A nanobody against a TlpA family protein disulfide reductase

We start with a nanobody that sets all its CDR loops, and a little framework, against a largely helical patch of its target, a TlpA family protein disulfide reductase from the FCB group of bacteria. Every structure and outcome here is a model's prediction, not an experimental result.

The target: MSRIRVAALLLFGFFVLTGCSKEEADTSTLKAPAFSLLTADGGRTISLSDYKGKVLILNFWATWCPPCKKEIPHFNELYEQYKGEGLEVLGVSVDQGGPSIVETYMKSTPPSLIPQYPVVMADREVAASYGPIGSIPVTFVIDRKGNVQKRLLGYQDKETSEAIIQKLL

The starting binder: QVQLVESGGGLVQAGGSLRLSCAASGFLLRGYNVYWYRQAPGKEREWVAAILTNNDATEYADSVKGRFTISRDNAKNTVYLQMNSLKPEDTAVYYCYVVDWRDYWGQGTQVTVSA

The two are predicted to dock like this:
């Protein structure tokens, strides 16, 4: 029976490796706060629950914020590249002048510098529930189960954001 | 210190051509999306053209599409705006723009198109 024990140990070793691959250390159980916010064009309401089963980049920004605007082309590229794999991007504008400020920005700005993904207007309660939001940009990466996996303060380059979403897709 | 310097403006007759240059110092333009804007007297600044880091893809405002061409020369750290078939309504100060941790604008170069 001694030579068959080597084969059993190999199967045990393979099972241990398989068991180790099941532990996803990046999983968080911190639920993203719910929201229901009006799109900047006023055409509809978007809720967090609309993104169940999707990886969501939730980006707090404003039209007057240069580092926020620097991120927009990166999120446009990531959205275009990964939307077929279940990535969604939602911009949450904190512009105090209301949705007309965002609409004016969209009409007067090159396509690469405007979100090619939905934009909703922040309200005070939602912004407080995600924070506080002390400065912008702030980006939350929310997994398919609605749990916050990352809170990113300030500007992030495309490669940093890409690495995070690839672990969750 | 980041600086953008436009040049190549001037007076030209309708139907003529000019080439504008945007030279940068303090950073490499190849790492940035670069935009041209213009502002006519009494009007708001409006975008004209862009060249993107993503494979040097280009964008144009409808009013200039087919007449203007944006290009990048990384060896000279310079972006160009070739303006052909110029019209009096193209008369404006032309600005180069880059967004980073702040908005960077050049000083502008005047283009005047006479009828």
């Amino acid at each position: 029976m001694s030579r068959i024990r080597v084969a059993a140990l190999l199967l045990f070793g393979f099972f241990v490796l398989t068991g180790c691959s099941k532990e996803e250390a990046d999983t968080s159980t911190l639920k993203a706060p719910a929201f229901s916010l009006l799109t900047a064009d006023g055409g509809r309401t978007i809720s967090l629950s609309d993104y169940k089963g999707k990886v969501l980049i939730l980006n707090f920004w404003a039209t007057w914020c240069p580092p926020c605007k620097k991120e927009i082309p990166h999120f446009n590229e990531l959205y275009e590249q990964y939307k077929g794999e279940g990535l969604e991007v939602l911009g949450v504008s904190v512009d105090q002048g209301g949705p007309s400020i965002v609409e004016t920005y969209m009409k007067s700005t090159p396509p690469s510098l405007i979100p090619q993904y939905p934009v909703v207007m922040a309200d005070r309660e939602v912004a407080a529930s995600y924070g506080p939001i002390g400065s912008i940009p702030v980006t939350f990466v929310i997994d398919r189960k609605g749990n916050v996996q990352k809170r990113l303060l300030g500007y992030q380059d495309k490669e940093t954001s890409e690495a995070i979403i690839q672990k969750l897709l | 210190q980041v600086q953008l310097v436009e040049s190549g403006g001037g007076l030209v007759q309708a139907g003529g051509s000019l080439r504008l240059s945007c030279a940068a110092s303090g950073f490499l333009l190849r790492g940035y999306n670069v935009y041209w804007y213009r502002q006519a007297p009494g009007k708001e600044r409006e975008w004209v053209a862009a060249i993107l880091t993503n494979n040097d893809a280009t964008e144009y405002a409808d009013s200039v599409k087919g007449r203007f061409t944006i290009s990048r020369d990384n060896a000279k750290n310079t972006v160009y705006l070739q303006m052909n078939s110029l019209k009096p309504e193209d008369t404006a100060v032309y600005y180069c723009y880059v967004v980073d941790w702040r908005d960077y604008w050049g000083q502008g170069t005047q283009v005047t198109v006479s009828a």

Numbering is sequential along each chain. In the binder's CDR3, V99 rests on the target's P66 and K69, while D100 and D103 form salt bridges to K70 and K69. The binder's Y35, W47, L52 and E59 cover the target's stretch from T109 to L113, its Y32 meets K70, and its N54 meets E77. Substitutions are always in the binder, and the residues they touch are the target's. Each round is compared with the best design so far, the reference.

We begin with V99Y+D103N. Both original residues lie against P66 and K69. The short version: likely much worse binding. The model cannot place the variant reliably. Crowding by tyrosine or loss of the aspartate's charge could be responsible.

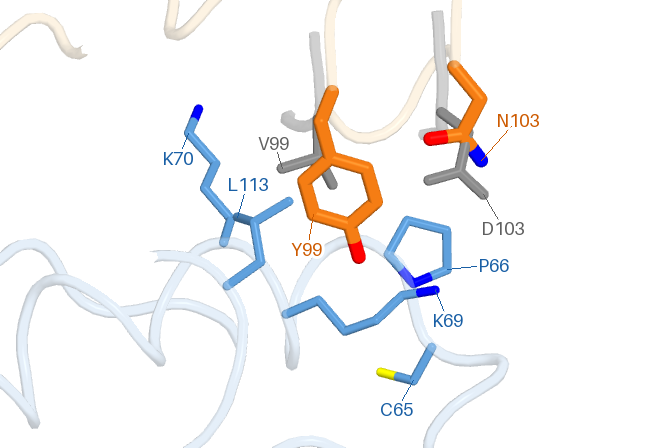
V99Y+D103N near P66, K69 and K70, with old side chains gray, new ones orange and target residues blue. The close-ups each come from a single predicted structure, whose polar contacts are dashed; the text counts only contacts that most of the models share.

Round two is E59H+D103Q. E59 hydrogen-bonds to S112, backbone included, and D103 pairs with K69. Predicted affinity falls sharply, and no dependable pose emerges. Perhaps neither replacement can reproduce its carboxylate's interactions.

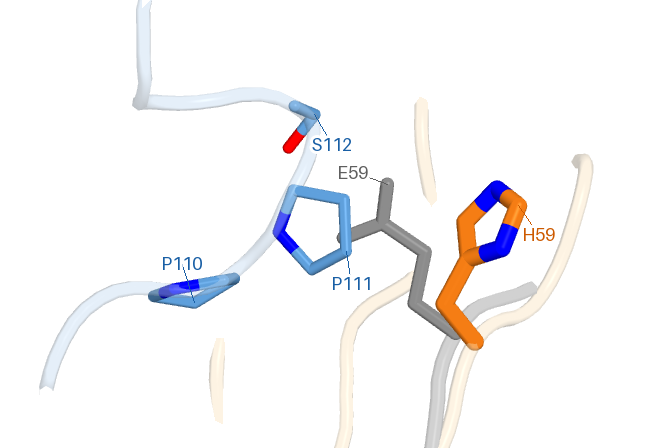
E59H beside target P110, P111 and S112, overlaid on the reference pose.

Next, E59Y+R102I replaces that same S112 partner and an arginine that only grazes P66. The model reports greatly impaired binding. The binding mode is uncertain, but tyrosine may fit poorly where glutamate accepted hydrogen bonds.

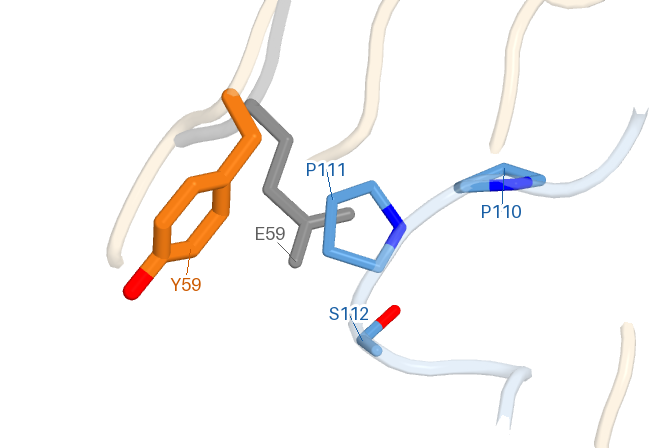
E59Y beside target P110, P111 and S112, overlaid on the reference pose.

Round four, D100N+D103E, alters the partners of K70 and K69. As a result, much predicted affinity is lost. E103 keeps its salt bridge, N100 touches K70 without one, and the binder shifts. The missing charge is a plausible cause, though glutamate's extra length may contribute.

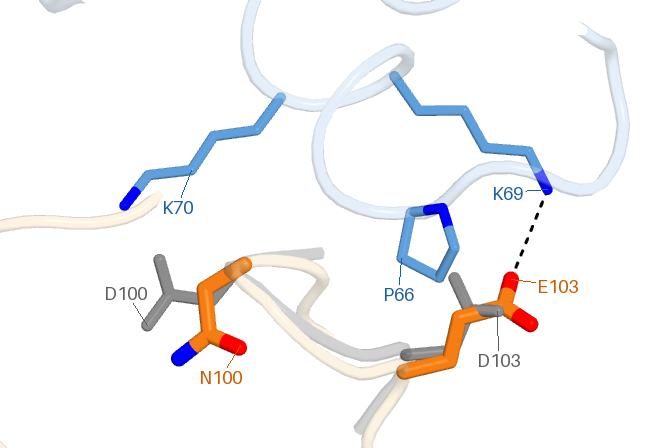
D100N+D103E with target P66, K69 and K70.

In V34T+W101Q, the valine has no lasting target contact and the tryptophan brushes P66 and P67. In short, binding is likely better, and this becomes the reference. T34 and Q101 engage the target as little as their predecessors, so contacts do not explain the gain.

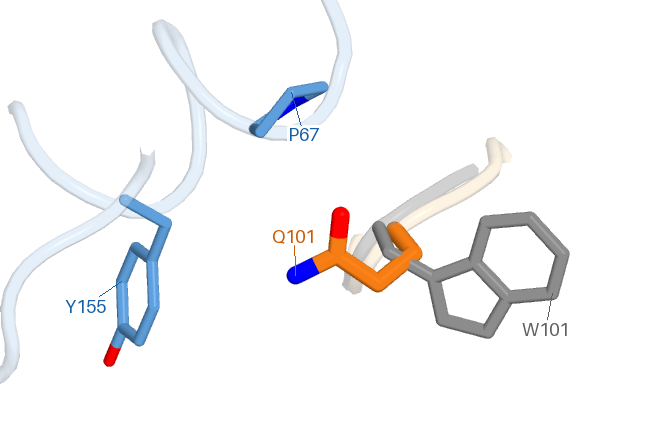
W101Q near target P67 and Y155.

Round six tries Y97N+R102G. Y97 lightly touches K69 and L113, as R102 does P66. Against the new reference, computed affinity decreases steeply, with no trustworthy pose. Such faint contacts hardly account for that; the substitutions may instead loosen CDR3.

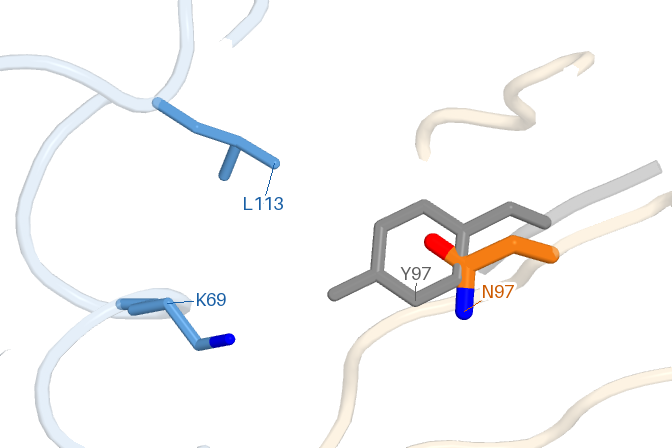
Y97N near target K69 and L113.

Now take Y35P+D100Q. Y35 lies against P110 and L113 and hydrogen-bonds to S112, while D100 pairs with K70. The model predicts severely impaired binding. P35 retains only L113, and Q100 skims P66, P67 and K70 without a salt bridge. Elsewhere, the binder's N33 gains L113 and its A50 gains P110, but L52 leaves S112. The new packing apparently cannot replace what is lost.

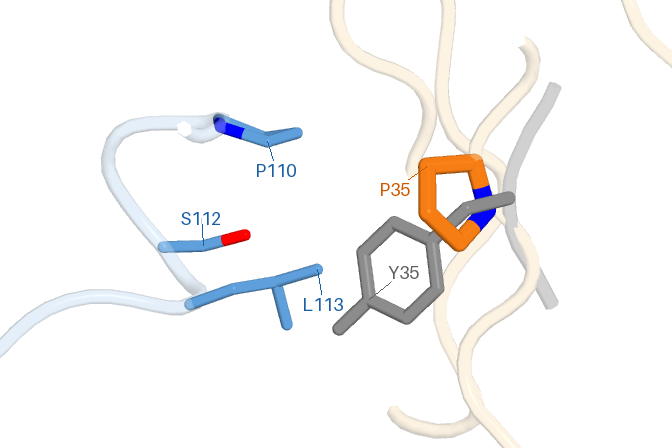
Y35P with target P110, S112 and L113.

Round eight is L52F+Q101N. L52 rests on S112, and Q101 just reaches P66 and P67. The result is a large loss of predicted affinity. No reliable complex is found. A rigid ring may be too bulky at 52, though Q101N cannot be ruled out.

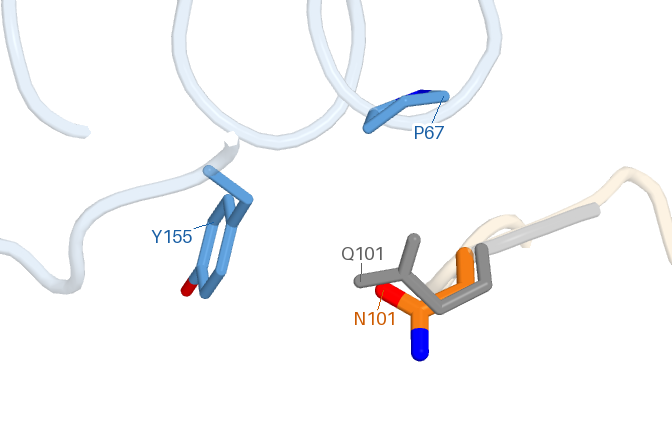
Q101N near target P67 and Y155, overlaid on the reference pose.

V99F+D103Q returns to the residues facing P66 and K69. The short version: likely far weaker binding. The model settles on no clear placement. As in round one, an aromatic ring arrives while a charge departs, and either could be the problem.

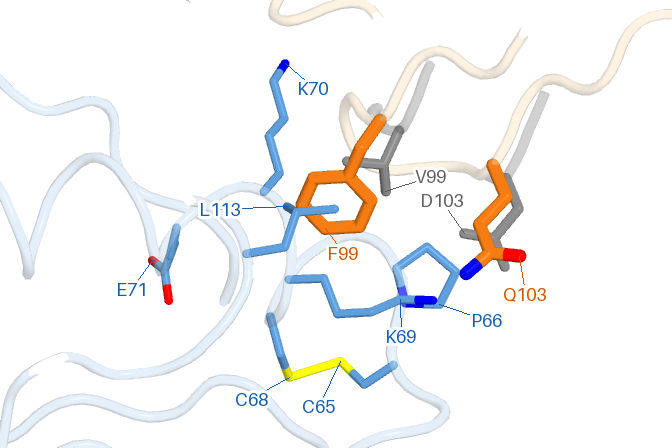
V99F+D103Q near target P66, K69 and K70, overlaid on the reference pose.

Round ten, N54S+A57G, is in CDR2. By now N54 only grazes E77, and A57 has no consistent partner. Predicted affinity increases, and both substitutions join the reference. The contacts stay much the same and offer no explanation, although smaller residues might let the loop settle more comfortably.

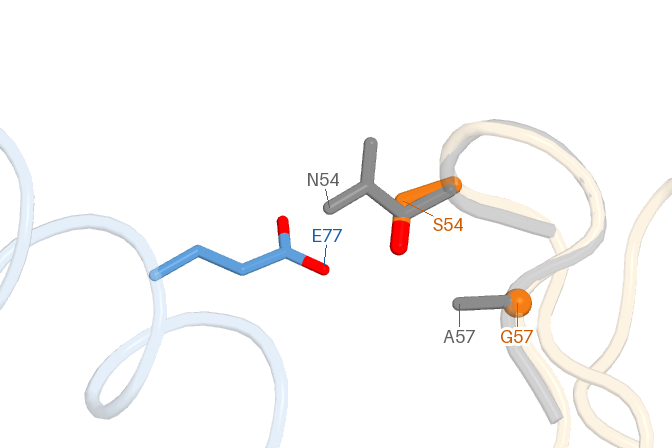
N54S+A57G with target E77.

Then comes V99W+Q101T. V99 sits against P66 and K69, while Q101 brushes P66, P67 and Y155. The model's verdict is heavily impaired binding. Without a credible pose we can only infer crowding, which would fit tyrosine, phenylalanine and tryptophan alike at 99.

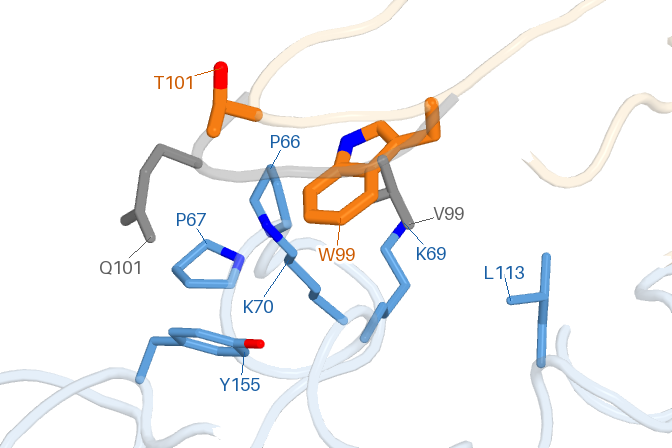
V99W+Q101T near target P66, P67, K69, K70 and Y155.

Round twelve brings G31D+R102H. G31 makes no steady contact, and R102 skims P66. With this pair, predicted affinity is gained, and the reference takes on both. D31 still has no steady partner and H102 still skims P66, but V99 now reaches K70 too. That packing may help, as may a more negative binder facing the target's lysines.

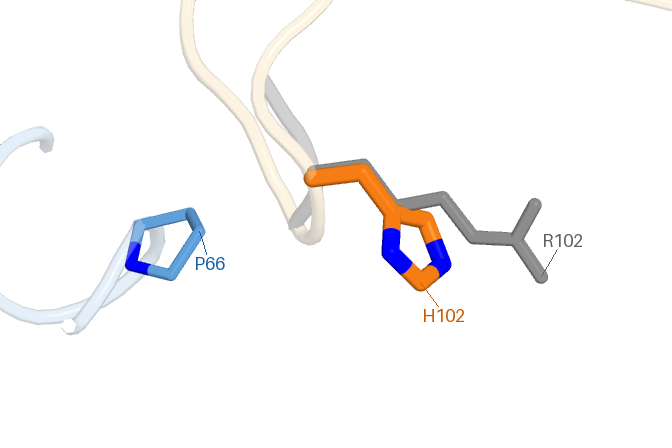
R102H beside target P66.

With Y35S+D100Q, we change the tyrosine on P110, S112 and L113 and the aspartate on K70. In brief, binding is likely much worse. The pose is unresolved; presumably serine cannot cover the ring's surface, and glutamine lacks the charge for a salt bridge.

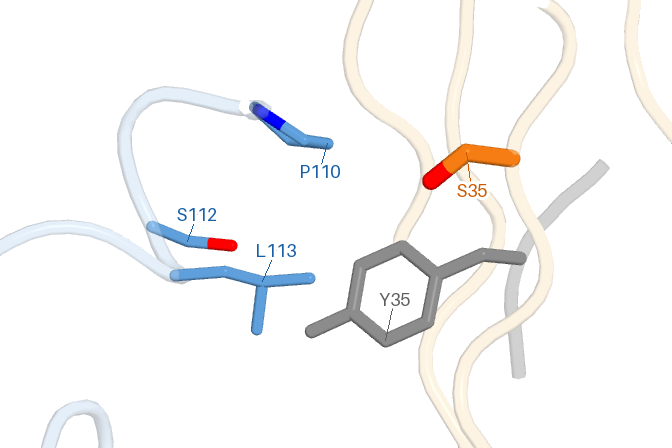
Y35S with target P110, S112 and L113.

Round fourteen, E59Q+D100W, replaces the acids that engage S112 and K70. Modelled affinity drops far below the reference, with no convincing placement. Glutamine can still hydrogen-bond, so a bulky, uncharged residue at 100 is a tempting explanation, but we cannot separate the two.

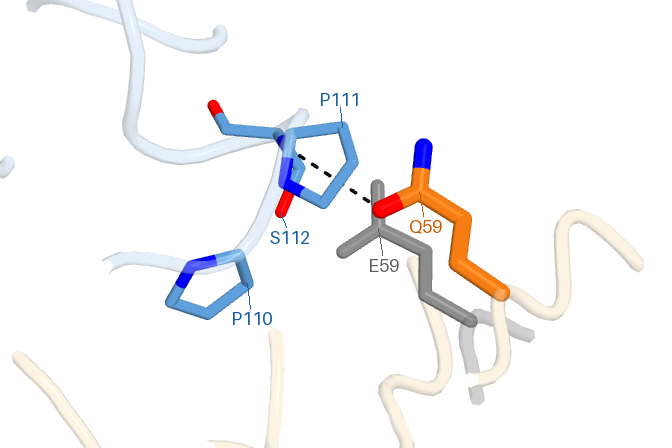
E59Q with target P110, P111 and S112.

Y35F+Y97S changes the tyrosine bonded to S112 and the one lightly touching K69 and L113. The model returns strongly impaired binding and cannot position the binder with confidence. Phenylalanine lacks the hydrogen-bonding hydroxyl, while serine at 97 may remove support for CDR3, as asparagine might have earlier.

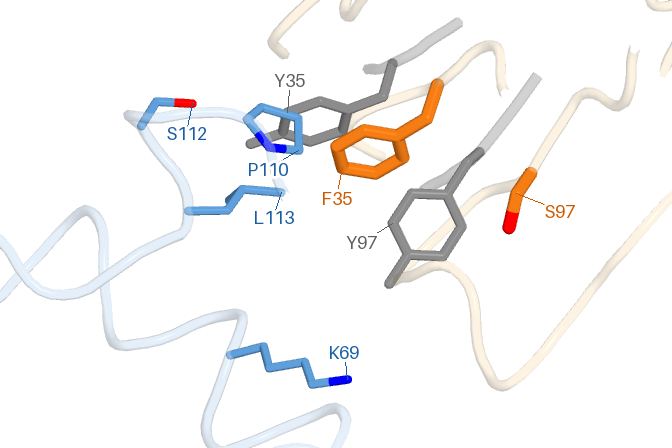
Y35F+Y97S with target K69, P110, S112 and L113.

Round sixteen is Y35W+S54I. Y35 holds P110, S112 and L113, and S54 scarcely reaches E77. Together the substitutions cost a great deal of predicted affinity. Yet W35 keeps both the packing and a hydrogen bond to S112, and I54 lies more fully against E77. The contacts leave this loss unexplained.

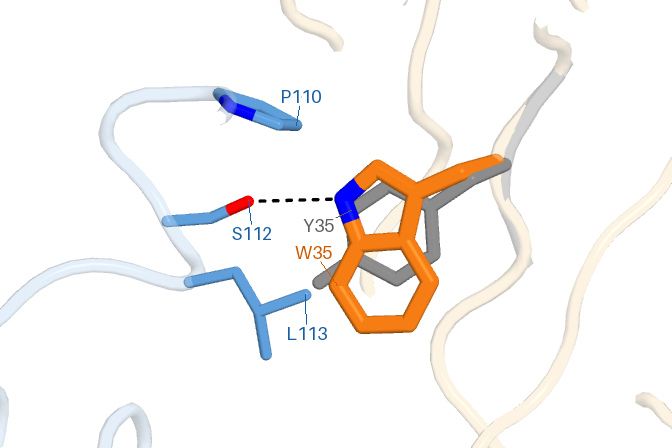
Y35W with target P110, S112 and L113.

In N33E+D100F, the asparagine brushes P73 and S112, and the aspartate pairs with K70. The short version: likely far poorer binding. There is no reliable pose to inspect, but phenylalanine, like every replacement tried at 100, removes the charge that probably helps anchor CDR3.

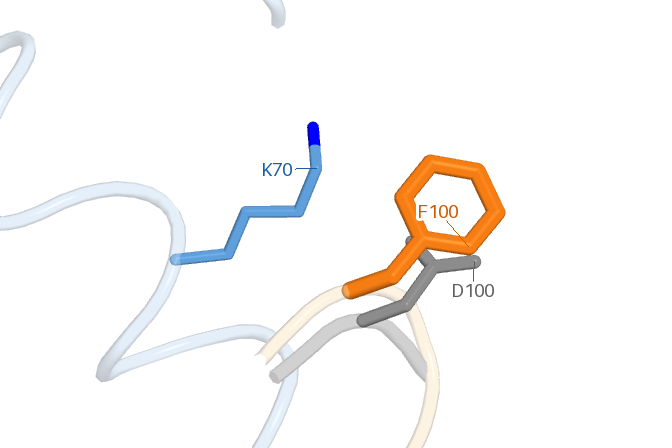
D100F beside target K70.

The best design overall is therefore the one from round twelve, carrying G31D+V34T+N54S+A57G+W101Q+R102H. It is predicted to bind far better than the start, and its interface is modelled with confidence.

Its sequence: QVQLVESGGGLVQAGGSLRLSCAASGFLLRDYNTYWYRQAPGKEREWVAAILTSNDGTEYADSVKGRFTISRDNAKNTVYLQMNSLKPEDTAVYYCYVVDQHDYWGQGTQVTVSA

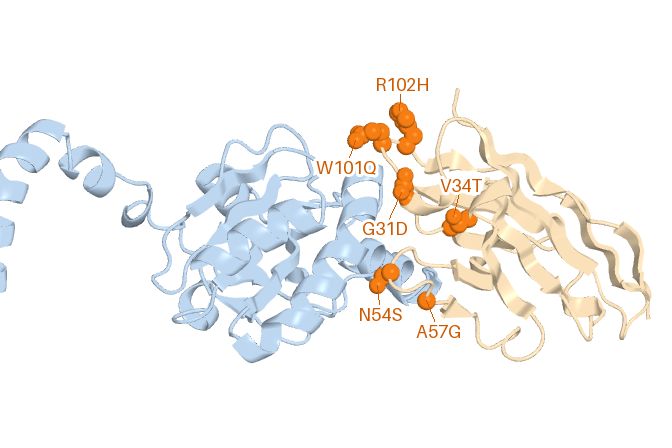
The final complex, with the target pale blue, the binder pale orange and side chains that differ from the start as orange spheres.

So what does this target want? Because substitutions always come in pairs here, each preference is an inference. Opposite the target's K70 and K69, the predictions favor aspartates at binder positions 100 and 103, with a compact valine at 99 and Y32 alongside K70. Along the target's T109 to L113, they favor tyrosine at 35 and glutamate at 59, which combine packing on prolines with hydrogen bonds to S112, supported by the binder's L52 and W47. Y32 and W47 are never varied, so their case rests on contacts alone.

The predictions argue against neutralizing the binder's interface acids, placing aromatic rings at 99 or 52, and replacing Y35 or even the lightly engaged Y97. They favor keeping that core intact and adjusting its rim, mostly with smaller or more polar side chains and less positive charge.